# Shaping a minibinder for nucleoside diphosphate kinase

The target is nucleoside diphosphate kinase from Candidatus Gottesmanbacteria.

Target sequence: MERTIVLIKPDAVSKGFIGKIITRFEKEGFLLVAAKFMRLPDDLLDDWYEHHKEKPFFPELKSFMTSTPIMAMLWEGKNVIERVRKLCGPTDASRAPKGTIRGDYGEDVQKNAIHASEDDHAASKEMDLMFLPHEIQEWKR

Starting binder, 70 residues: STIAPLLARVAREPSLGRWARRLVREEIVYQYPQAGIRLDMAALDEIFDERHPLPPRELARRLTAFLAAQ

Predicted structure:
Amino acid sequence: MERTIVLIKPDAVSKGFIGKIITRFEKEGFLLVAAKFMRLPDDLLDDWYEHHKEKPFFPELKSFMTSTPIMAMLWEGKNVIERVRKLCGPTDASRAPKGTIRGDYGEDVQKNAIHASEDDHAASKEMDLMFLPHEIQEWKR
Amino acid sequence: STIAPLLARVAREPSLGRWARRLVREEIVYQYPQAGIRLDMAALDEIFDERHPLPPRELARRLTAFLAAQ
């Protein structure tokens, strides 16, 4: 069964949208297998964006992503990577349709409410960065 | 146990950053007391010395040997 990483970003956390966003994933019948409310460590962001560390946007991205705690989650389901990305909508929230998470709750390309893994490779890497093996639960509804 | 699959994944990584190394260490420190095994923390900290980070394959090899000796 496929798994994907979702982070509820500081802009959505600040606005109190955690529950509203989680509800959308549960309505799809996805299974939550890990979750934690945390501040992203600087070292985690360095590893996560290793190929972008020298780029001018990275210090500002790091500052934004660490400005509040975030809700990190691992969701399981059939085709969950693509299905979650469709629920999120386009990356630029100002261009995202209503009915998508970004269209309903986001502001722009950075303050776009949510991160979701792009593909299988990204999901595997992000899962290893966000969760220890013992934090991931094997269960069924 | 989650440790053997974790070390196998580490051994296959072309590179491993500082945060990923800390997570590997944290999982070991979590799991081994659960099994009633007391770890040599000074030796473990030397393996994870951030001043001289081991390549991922060597890290996995050193951890495997270390854990077998506990």
């Amino acid at each position: 069964m496929e798994r994907t990483i979702v982070l509820i970003k500081p802009d959505a956390v600040s606005k109190g949208f955690i529950g509203k966003i989680i509800t959308r994933f549960e309505k799809e019948g996805f299974l939550l297998v890990a979750a934690k409310f945390m501040r992203l460590p600087d070292d985690l962001l360095d590893d996560w964006y290793e190929h972008h560390k020298e780029k001018p946007f990275f210090p500002e991205l790091k500052s934004f992503m660490t400005s509040t705690p975030i809700m990190a989650m691992l969701w399981e389901g059939k085709n969950v990577i693509e299905r979650v990305r469709k629920l999120c909508g386009p990356t630029d929230a100002s261009r995202a349709p209503k009915g998508t998470i970004r269209g309903d709750y986001g502001e722009d390309v950075q303050k776009n409410a949510i991160h979701a893994s792009e593909d299988d490779h990204a999901a595997s890497k992000e899962m290893d960065l966000m969760f220890l093996p013992h934090e991931i639960q094997e269960w069924k509804r | 146990s989650t440790i053997a699959p974790l070390l196998a994944r580490v051994a296959r990584e072309p590179s491993l950053g500082r945060w990923a190394r800390r997570l590997v260490r944290e999982e070991i420190v979590y799991q081994y007391p659960q099994a009633g095994i007391r770890l040599d923390m000074a030796a473990l900290d030397e393996i994870f010395d951030e001043r001289h980070p081991l390549p991922p394959r060597e890290l996995a090899r050193r951890l495997t040997a270390f854990l077998a000796a506990q």

The site combines the target's acidic D43, D47 and D128 with its nonpolar P41, L44, L129, L132 and P133, next to H134. The binder meets it mainly through helix 2. All structures and binding effects here are computed rather than measured.

Each step alters the reference, the best design so far. Substituted positions belong to the binder, and the partners they touch belong to the target.

## Helix 2 and the target's leucines

Step 1. How is binding affected by T to I at position 2, A to G at position 11 and L to R at position 23? In helix 1, T2 touches target P133 and A11 has no steady partner; in helix 2, L23 rests against L129 and L132.

Prediction: It isn't, really, and the reference stays. I2 keeps P133. R23 touches target F131 and L132, hydrogen-bonds to the M130 backbone and pairs with E135. Losing L129 and approaching positive K36 may offset those gains.

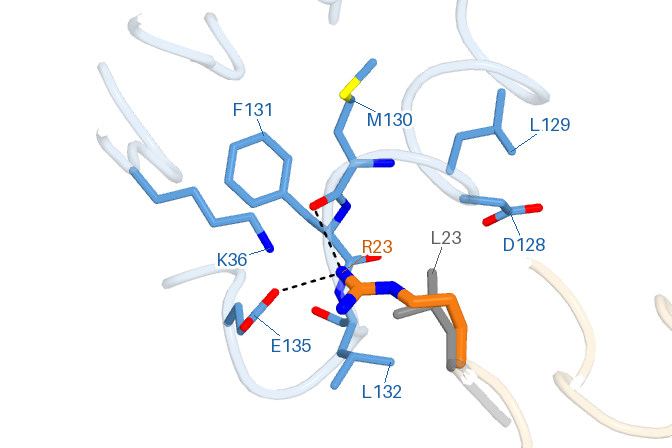
L to R at position 23, old side chain gray and new orange, with target residues including L132 and E135 in blue. Throughout, dashed lines are the polar contacts of just the one model drawn; the text counts only contacts that most of the models share.

Step 2. Does binding get better or worse with G to R at position 17 and L to R at position 23? Loop residue G17 grazes target D47, while L23 meets L129 and L132.

Prediction: Worse, most likely. R17 touches target D47 and pairs with E50, and R23 keeps L132. The arginines approach target K53 and K36 respectively, so repulsion may outweigh the new salt bridge.

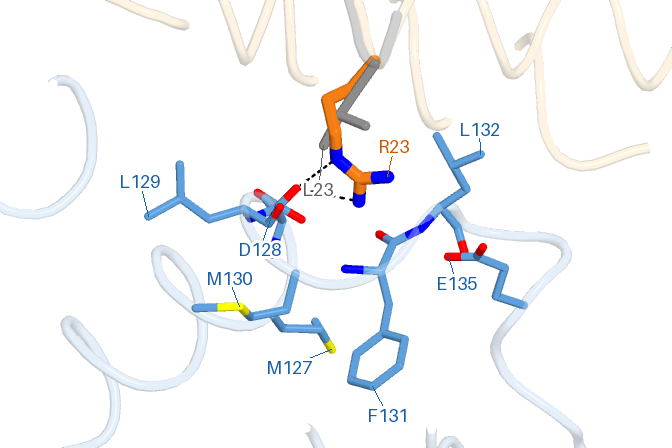
L to R at position 23, with target L129, L132 and E135.

Step 3. Is A to I at position 20, with Q to R at position 31, favourable for binding? Both lie in helix 2, where A20 has a backbone hydrogen bond to target D47 and Q31 brushes H134.

Prediction: Unfavourable. I20 keeps that bond and adds target D128 and L129, R31 skims P133, and binder T2 loses P133. A greasy branch may suit acidic D128 poorly, though neither substitution is isolated.

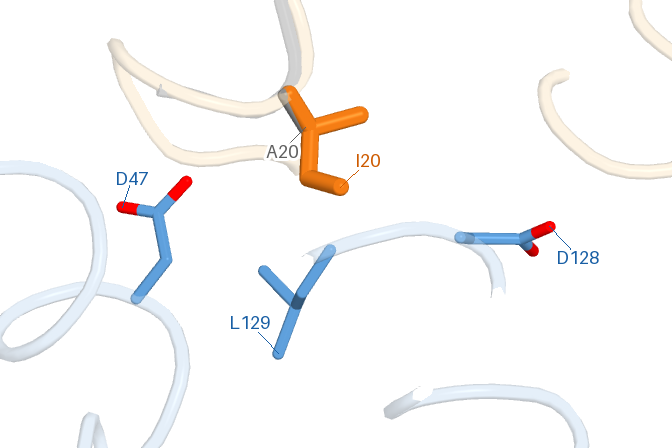
A to I at position 20, with target D47, D128 and L129.

## The polar contacts along helix 2

Step 4. What happens to binding strength with E to I at position 27 and Q to M at position 31? E27 lies against target P133 and H134, hydrogen-bonding to the histidine's backbone and side chain. Q31 hardly reaches H134.

Prediction: It decreases sharply. No reliable bound arrangement emerges. Isoleucine's side chain cannot make glutamate's hydrogen bonds, a plausible cause.

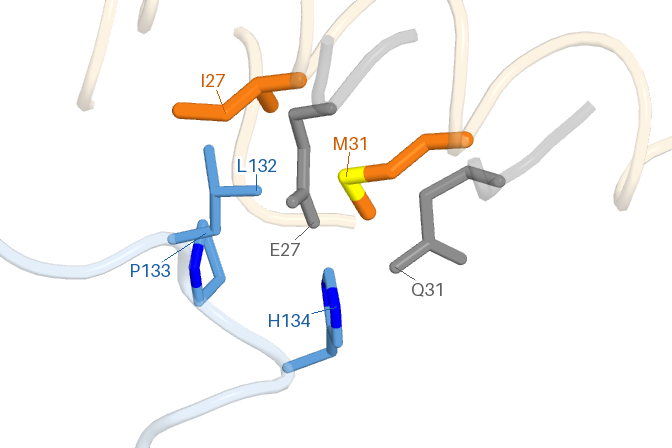
E to I at position 27 and Q to M at position 31, with target P133 and H134.

Step 5. How does binding respond to T to I at position 2, G to H at position 17 and E to Y at position 27? T2 touches target P133, G17 grazes D47, and E27 bonds to H134.

Prediction: Very negatively. The binder's placement is uncertain. This step and the previous one both remove E27, suggesting that its carboxylate matters.

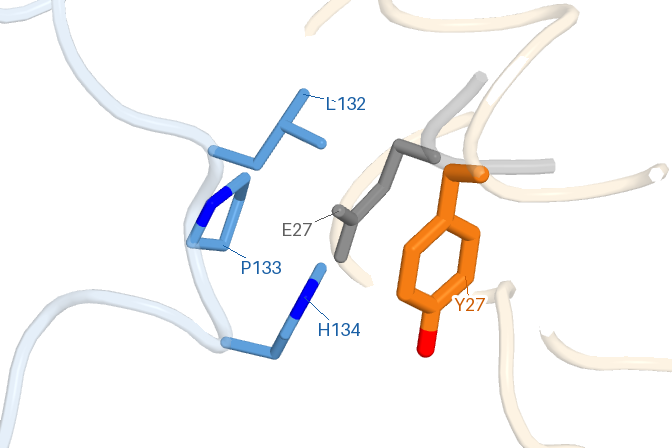
E to Y at position 27, with target L132, P133 and H134.

Step 6. Is binding better or worse with R to Y at position 18 and L to T at position 23? R18 has a salt bridge to target D43 and a backbone bond to D47; L23 meets L129 and L132.

Prediction: Much worse, most likely. There is no dependable structure to inspect. Losing the charge facing target D43 could contribute, but the two effects cannot be separated.

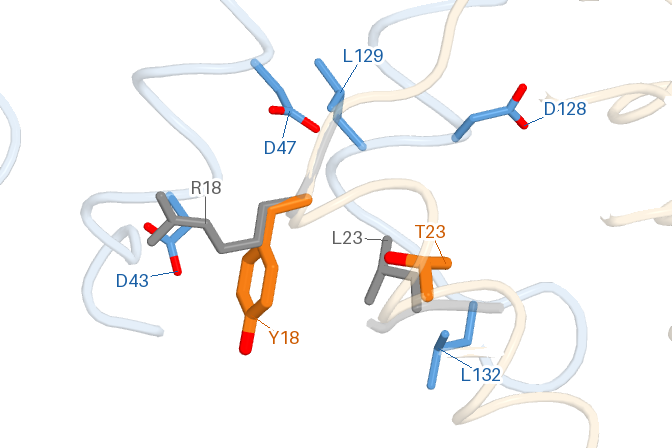
R to Y at position 18 and L to T at position 23, with target D43, D47 and L132.

Step 7. Do R to N at position 22 and Y to L at position 30 favour binding? On helix 2, R22 pairs with target D43 and Y30 leans on H134.

Prediction: No, they are unfavourable. The new contacts are uncertain. Asparagine lacks the charge and leucine the aromatic ring, and either loss might matter.

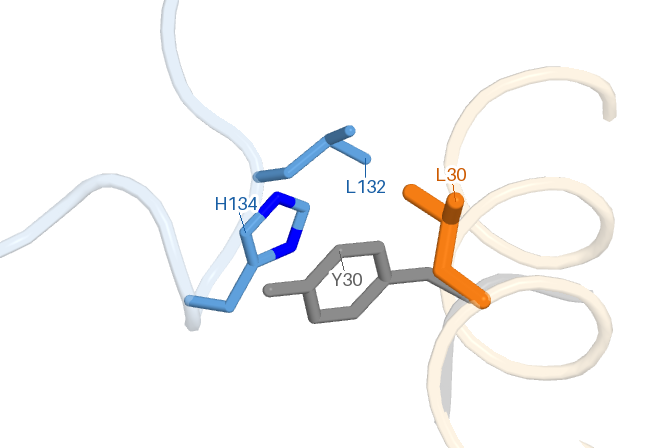
Y to L at position 30, with target L132 and H134.

## The target's stretch from D128 to E135

Step 8. What is the impact on binding strength of A to R at position 20 and L to R at position 23? A20 has only its backbone bond to target D47, and L23 touches L129 and L132.

Prediction: Binding strength increases, and both substitutions enter the reference. R20 keeps the bond, lies along target D128 and L129, and forms a salt bridge with D128. R23 engages M130, L132 and E135, still near K36. Binder E27 gains L132, while binder W19 loses its packing against L129. Matching two target acids may explain the gain.

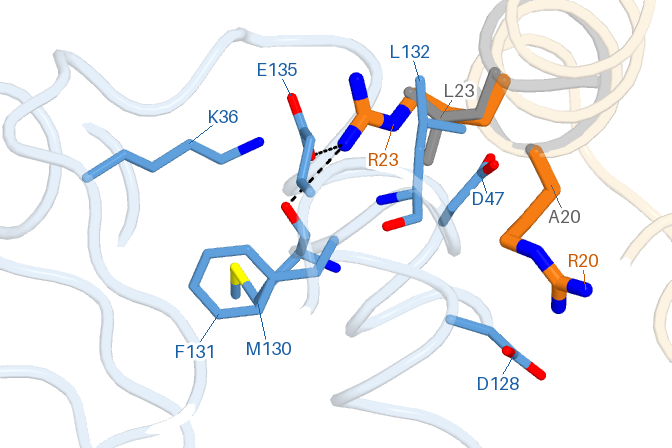
A to R at position 20 and L to R at position 23, with target D128 and E135.

Step 9. How is binding affected by R to K at position 23 and Y to F at position 30? R23 reaches target M130, L132 and E135, while Y30 touches H134.

Prediction: Negatively. F30 retains H134. K23 keeps L132 but loses both polar links, perhaps leaving repulsion from target K36 uncompensated.

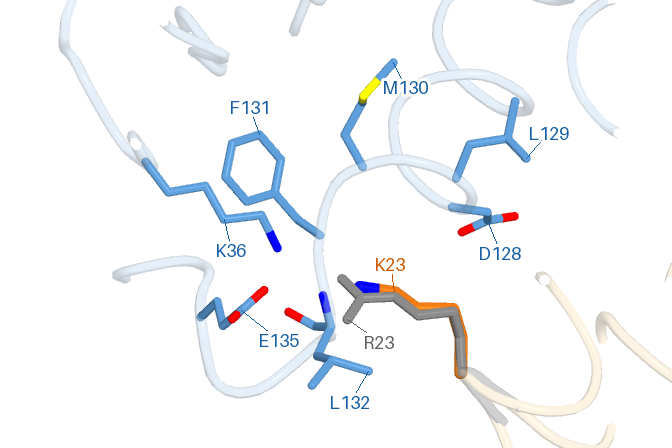
R to K at position 23, with target K36, M130 and E135.

Step 10. Does binding improve or worsen with R to K at position 9 and E to V at position 27? In helix 1, R9 pairs with target D128; E27 touches L132 and P133 and bonds to H134.

Prediction: It worsens, most likely. K9 preserves the salt bridge and bonds to target S124, whereas V27 keeps only P133. Losing the hold on H134 seems the likelier cause.

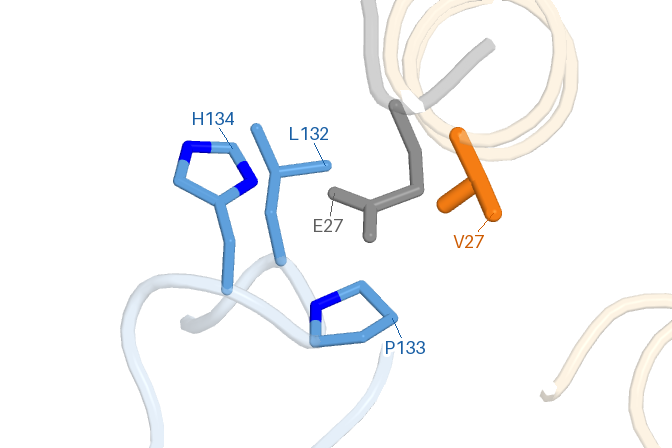
E to V at position 27, with target L132, P133 and H134.

Step 11. Are R to V at position 20 and R to K at position 23 favourable or unfavourable for binding? These arginines pair with target D128 and E135 respectively.

Prediction: Strongly unfavourable. V20 keeps target D47 and L129, and K23 touches L132 near K36. Both salt bridges and the M130 bond disappear, probably outweighing the packing gained by binder L6 and W19.

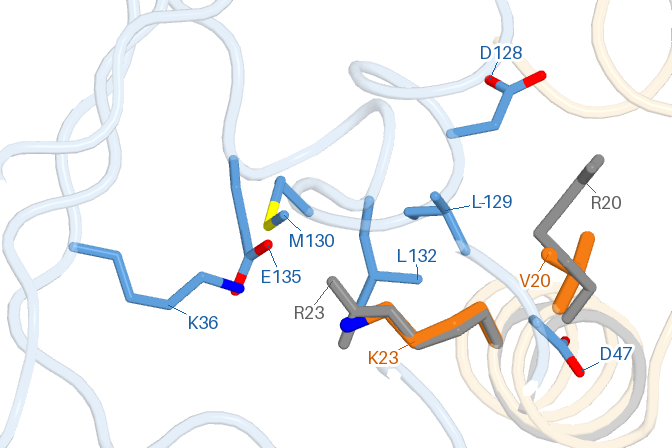
R to V at position 20 and R to K at position 23, with target D128 and E135.

## The contact face and its surroundings

Step 12. What do A to G at position 11 and P to R at position 33 do to binding strength? Neither A11 in helix 1 nor P33 in helix 2 steadily touches the target.

Prediction: Binding strength increases, and both are carried forward. Neither new residue finds a steady partner, so contacts do not explain the gain. Replacing proline might steady helix 2, or added positive charge might suit the acidic site.

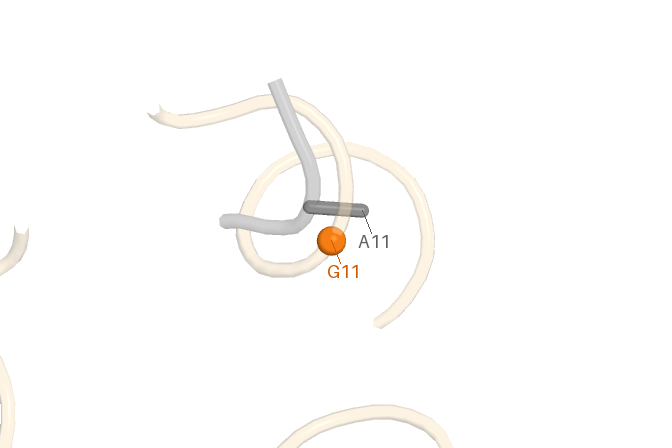
A to G at position 11, with no target residue close enough to draw.

Step 13. How does binding fare with R to F at position 23 and E to Y at position 26? R23 bonds to target M130 and E135, and both old residues touch L132.

Prediction: Very poorly. F23 spreads across target residues D128 to L132 without the polar links, Y26 has no steady partner, and binder R20 loses L129. The rings may fit this surface badly despite the phenylalanine's broad contact.

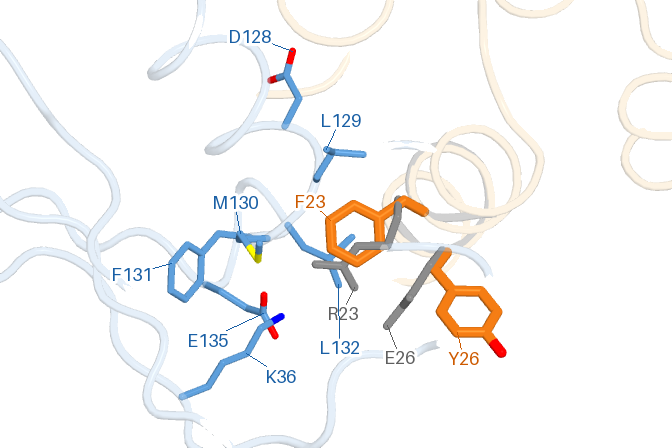
R to F at position 23 and E to Y at position 26, with target L129, L132 and E135.

Step 14. Does binding get better or worse with R to H at position 12 and R to Q at position 20? R12, in helix 1, has no lasting contact; R20 meets target D47, D128 and L129.

Prediction: Worse, most likely. H12 stays clear, and Q20 keeps D47 and L129 but loses D128. That loss, or the reduced positive charge overall, may be responsible.

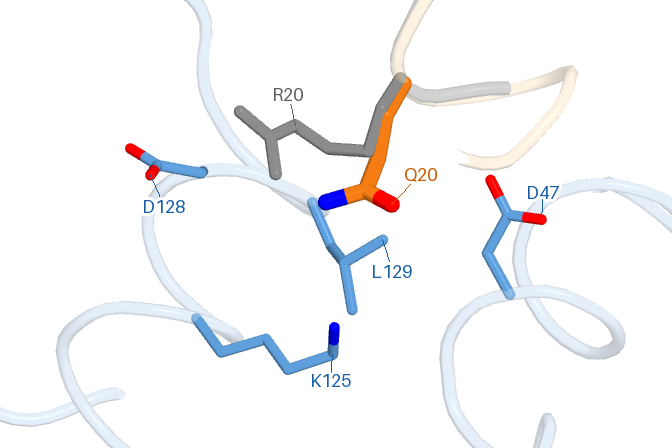
R to Q at position 20, with target D47, D128 and L129.

Step 15. Is it favourable for binding to combine R to Q at position 18, R to F at position 20 and Q to M at position 31? In this reference, R18 only grazes target D47, R20 pairs with D128, and Q31 brushes H134.

Prediction: Strongly unfavourable. Q18 still grazes D47, and M31 has no steady partner. F20 keeps the backbone bond but sets an uncharged ring against D128. Removing two arginines beside target acids is a plausible cost.

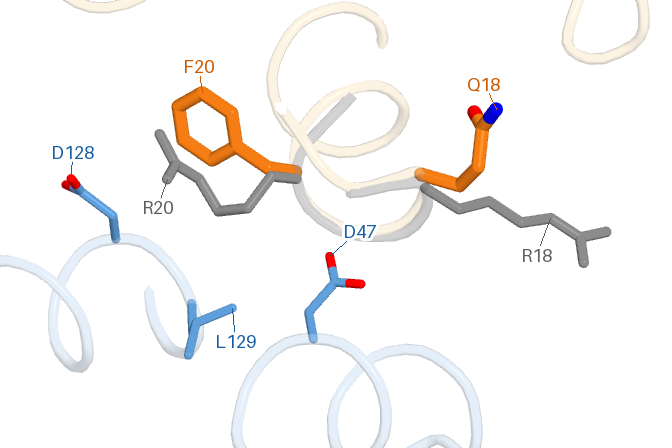
R to Q at position 18 and R to F at position 20, with target D47 and D128.

Step 16. How does binding strength change with P to R at position 5, R to T at position 23 and A to R at position 69? P5 in helix 1 and A69 in helix 4 lack steady contacts. R23 engages target M130, L132 and E135, near K36.

Prediction: It increases, and all three join the reference. T23 touches only L132, neither new arginine has a steady partner, and binder T2 and E27 lose P133 and L132 respectively. Contacts alone do not explain this. Relief from K36 repulsion, a steadier helix 1 or overall charge could each help.

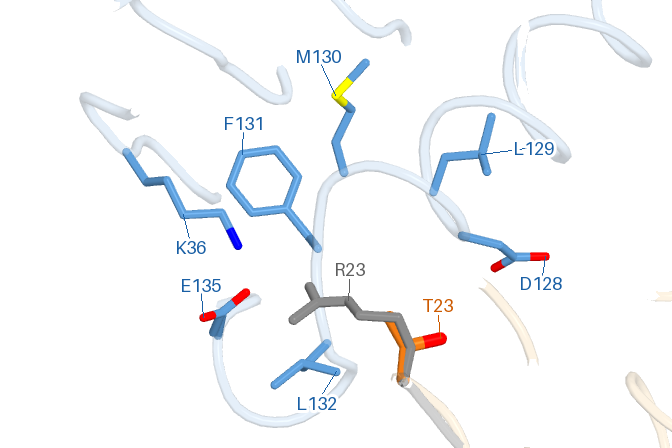
R to T at position 23, with target K36, L132 and E135.

Step 17. How is binding affected by E to H at position 13 and E to F at position 26? Loop residue E13 sits near the like-charged target D128, and E26 rests on L132.

Prediction: Very negatively. No trustworthy placement emerges, although a possible repulsion is gone. As in step 13, an aromatic residue at position 26 accompanies a large loss, which casts suspicion on it without isolating it.

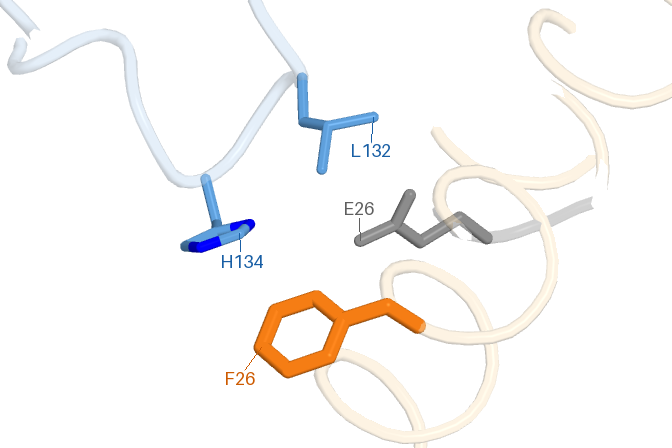
E to F at position 26, with target L132 and H134.

## The whole interface

The best design comes from step 16 and is predicted to bind far better than the start. It carries the new residues R5, G11, R20, T23, R33 and R69.

Final sequence: STIARLLARVGREPSLGRWRRRTVREEIVYQYRQAGIRLDMAALDEIFDERHPLPPRELARRLTAFLARQ

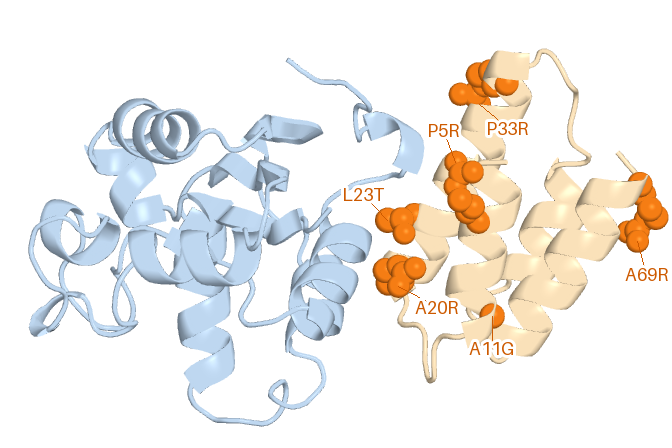
The final complex, target pale blue and binder pale orange, with side chains that differ from the start as orange spheres.

What does this target want from a binder?

The predictions favour positive side chains facing its acids: binder R9 pairs with D128, and R22 with D43. At position 20 they favour arginine, which lies against target D128 and L129, although its salt bridge is not evident in the final model. Binder W19, never substituted, spreads its ring over target P41, D43, L44, D47 and L129, while positions 18 to 20 make backbone bonds to D47.

Further along helix 2, they favour E27 hydrogen-bonding to target H134, Y30 resting on that histidine, and E26 and a small T23 against L132. Arginine also serves at position 23 in models where it reaches target M130 and E135.

They argue against replacing E27 with nonpolar or aromatic residues, and against aromatics at position 26, lysine at 23 and uncharged replacements for R20. Swapping helical prolines for arginine outside the contact face accompanies predicted gains. Because every step combines substitutions, each of these preferences remains an inference.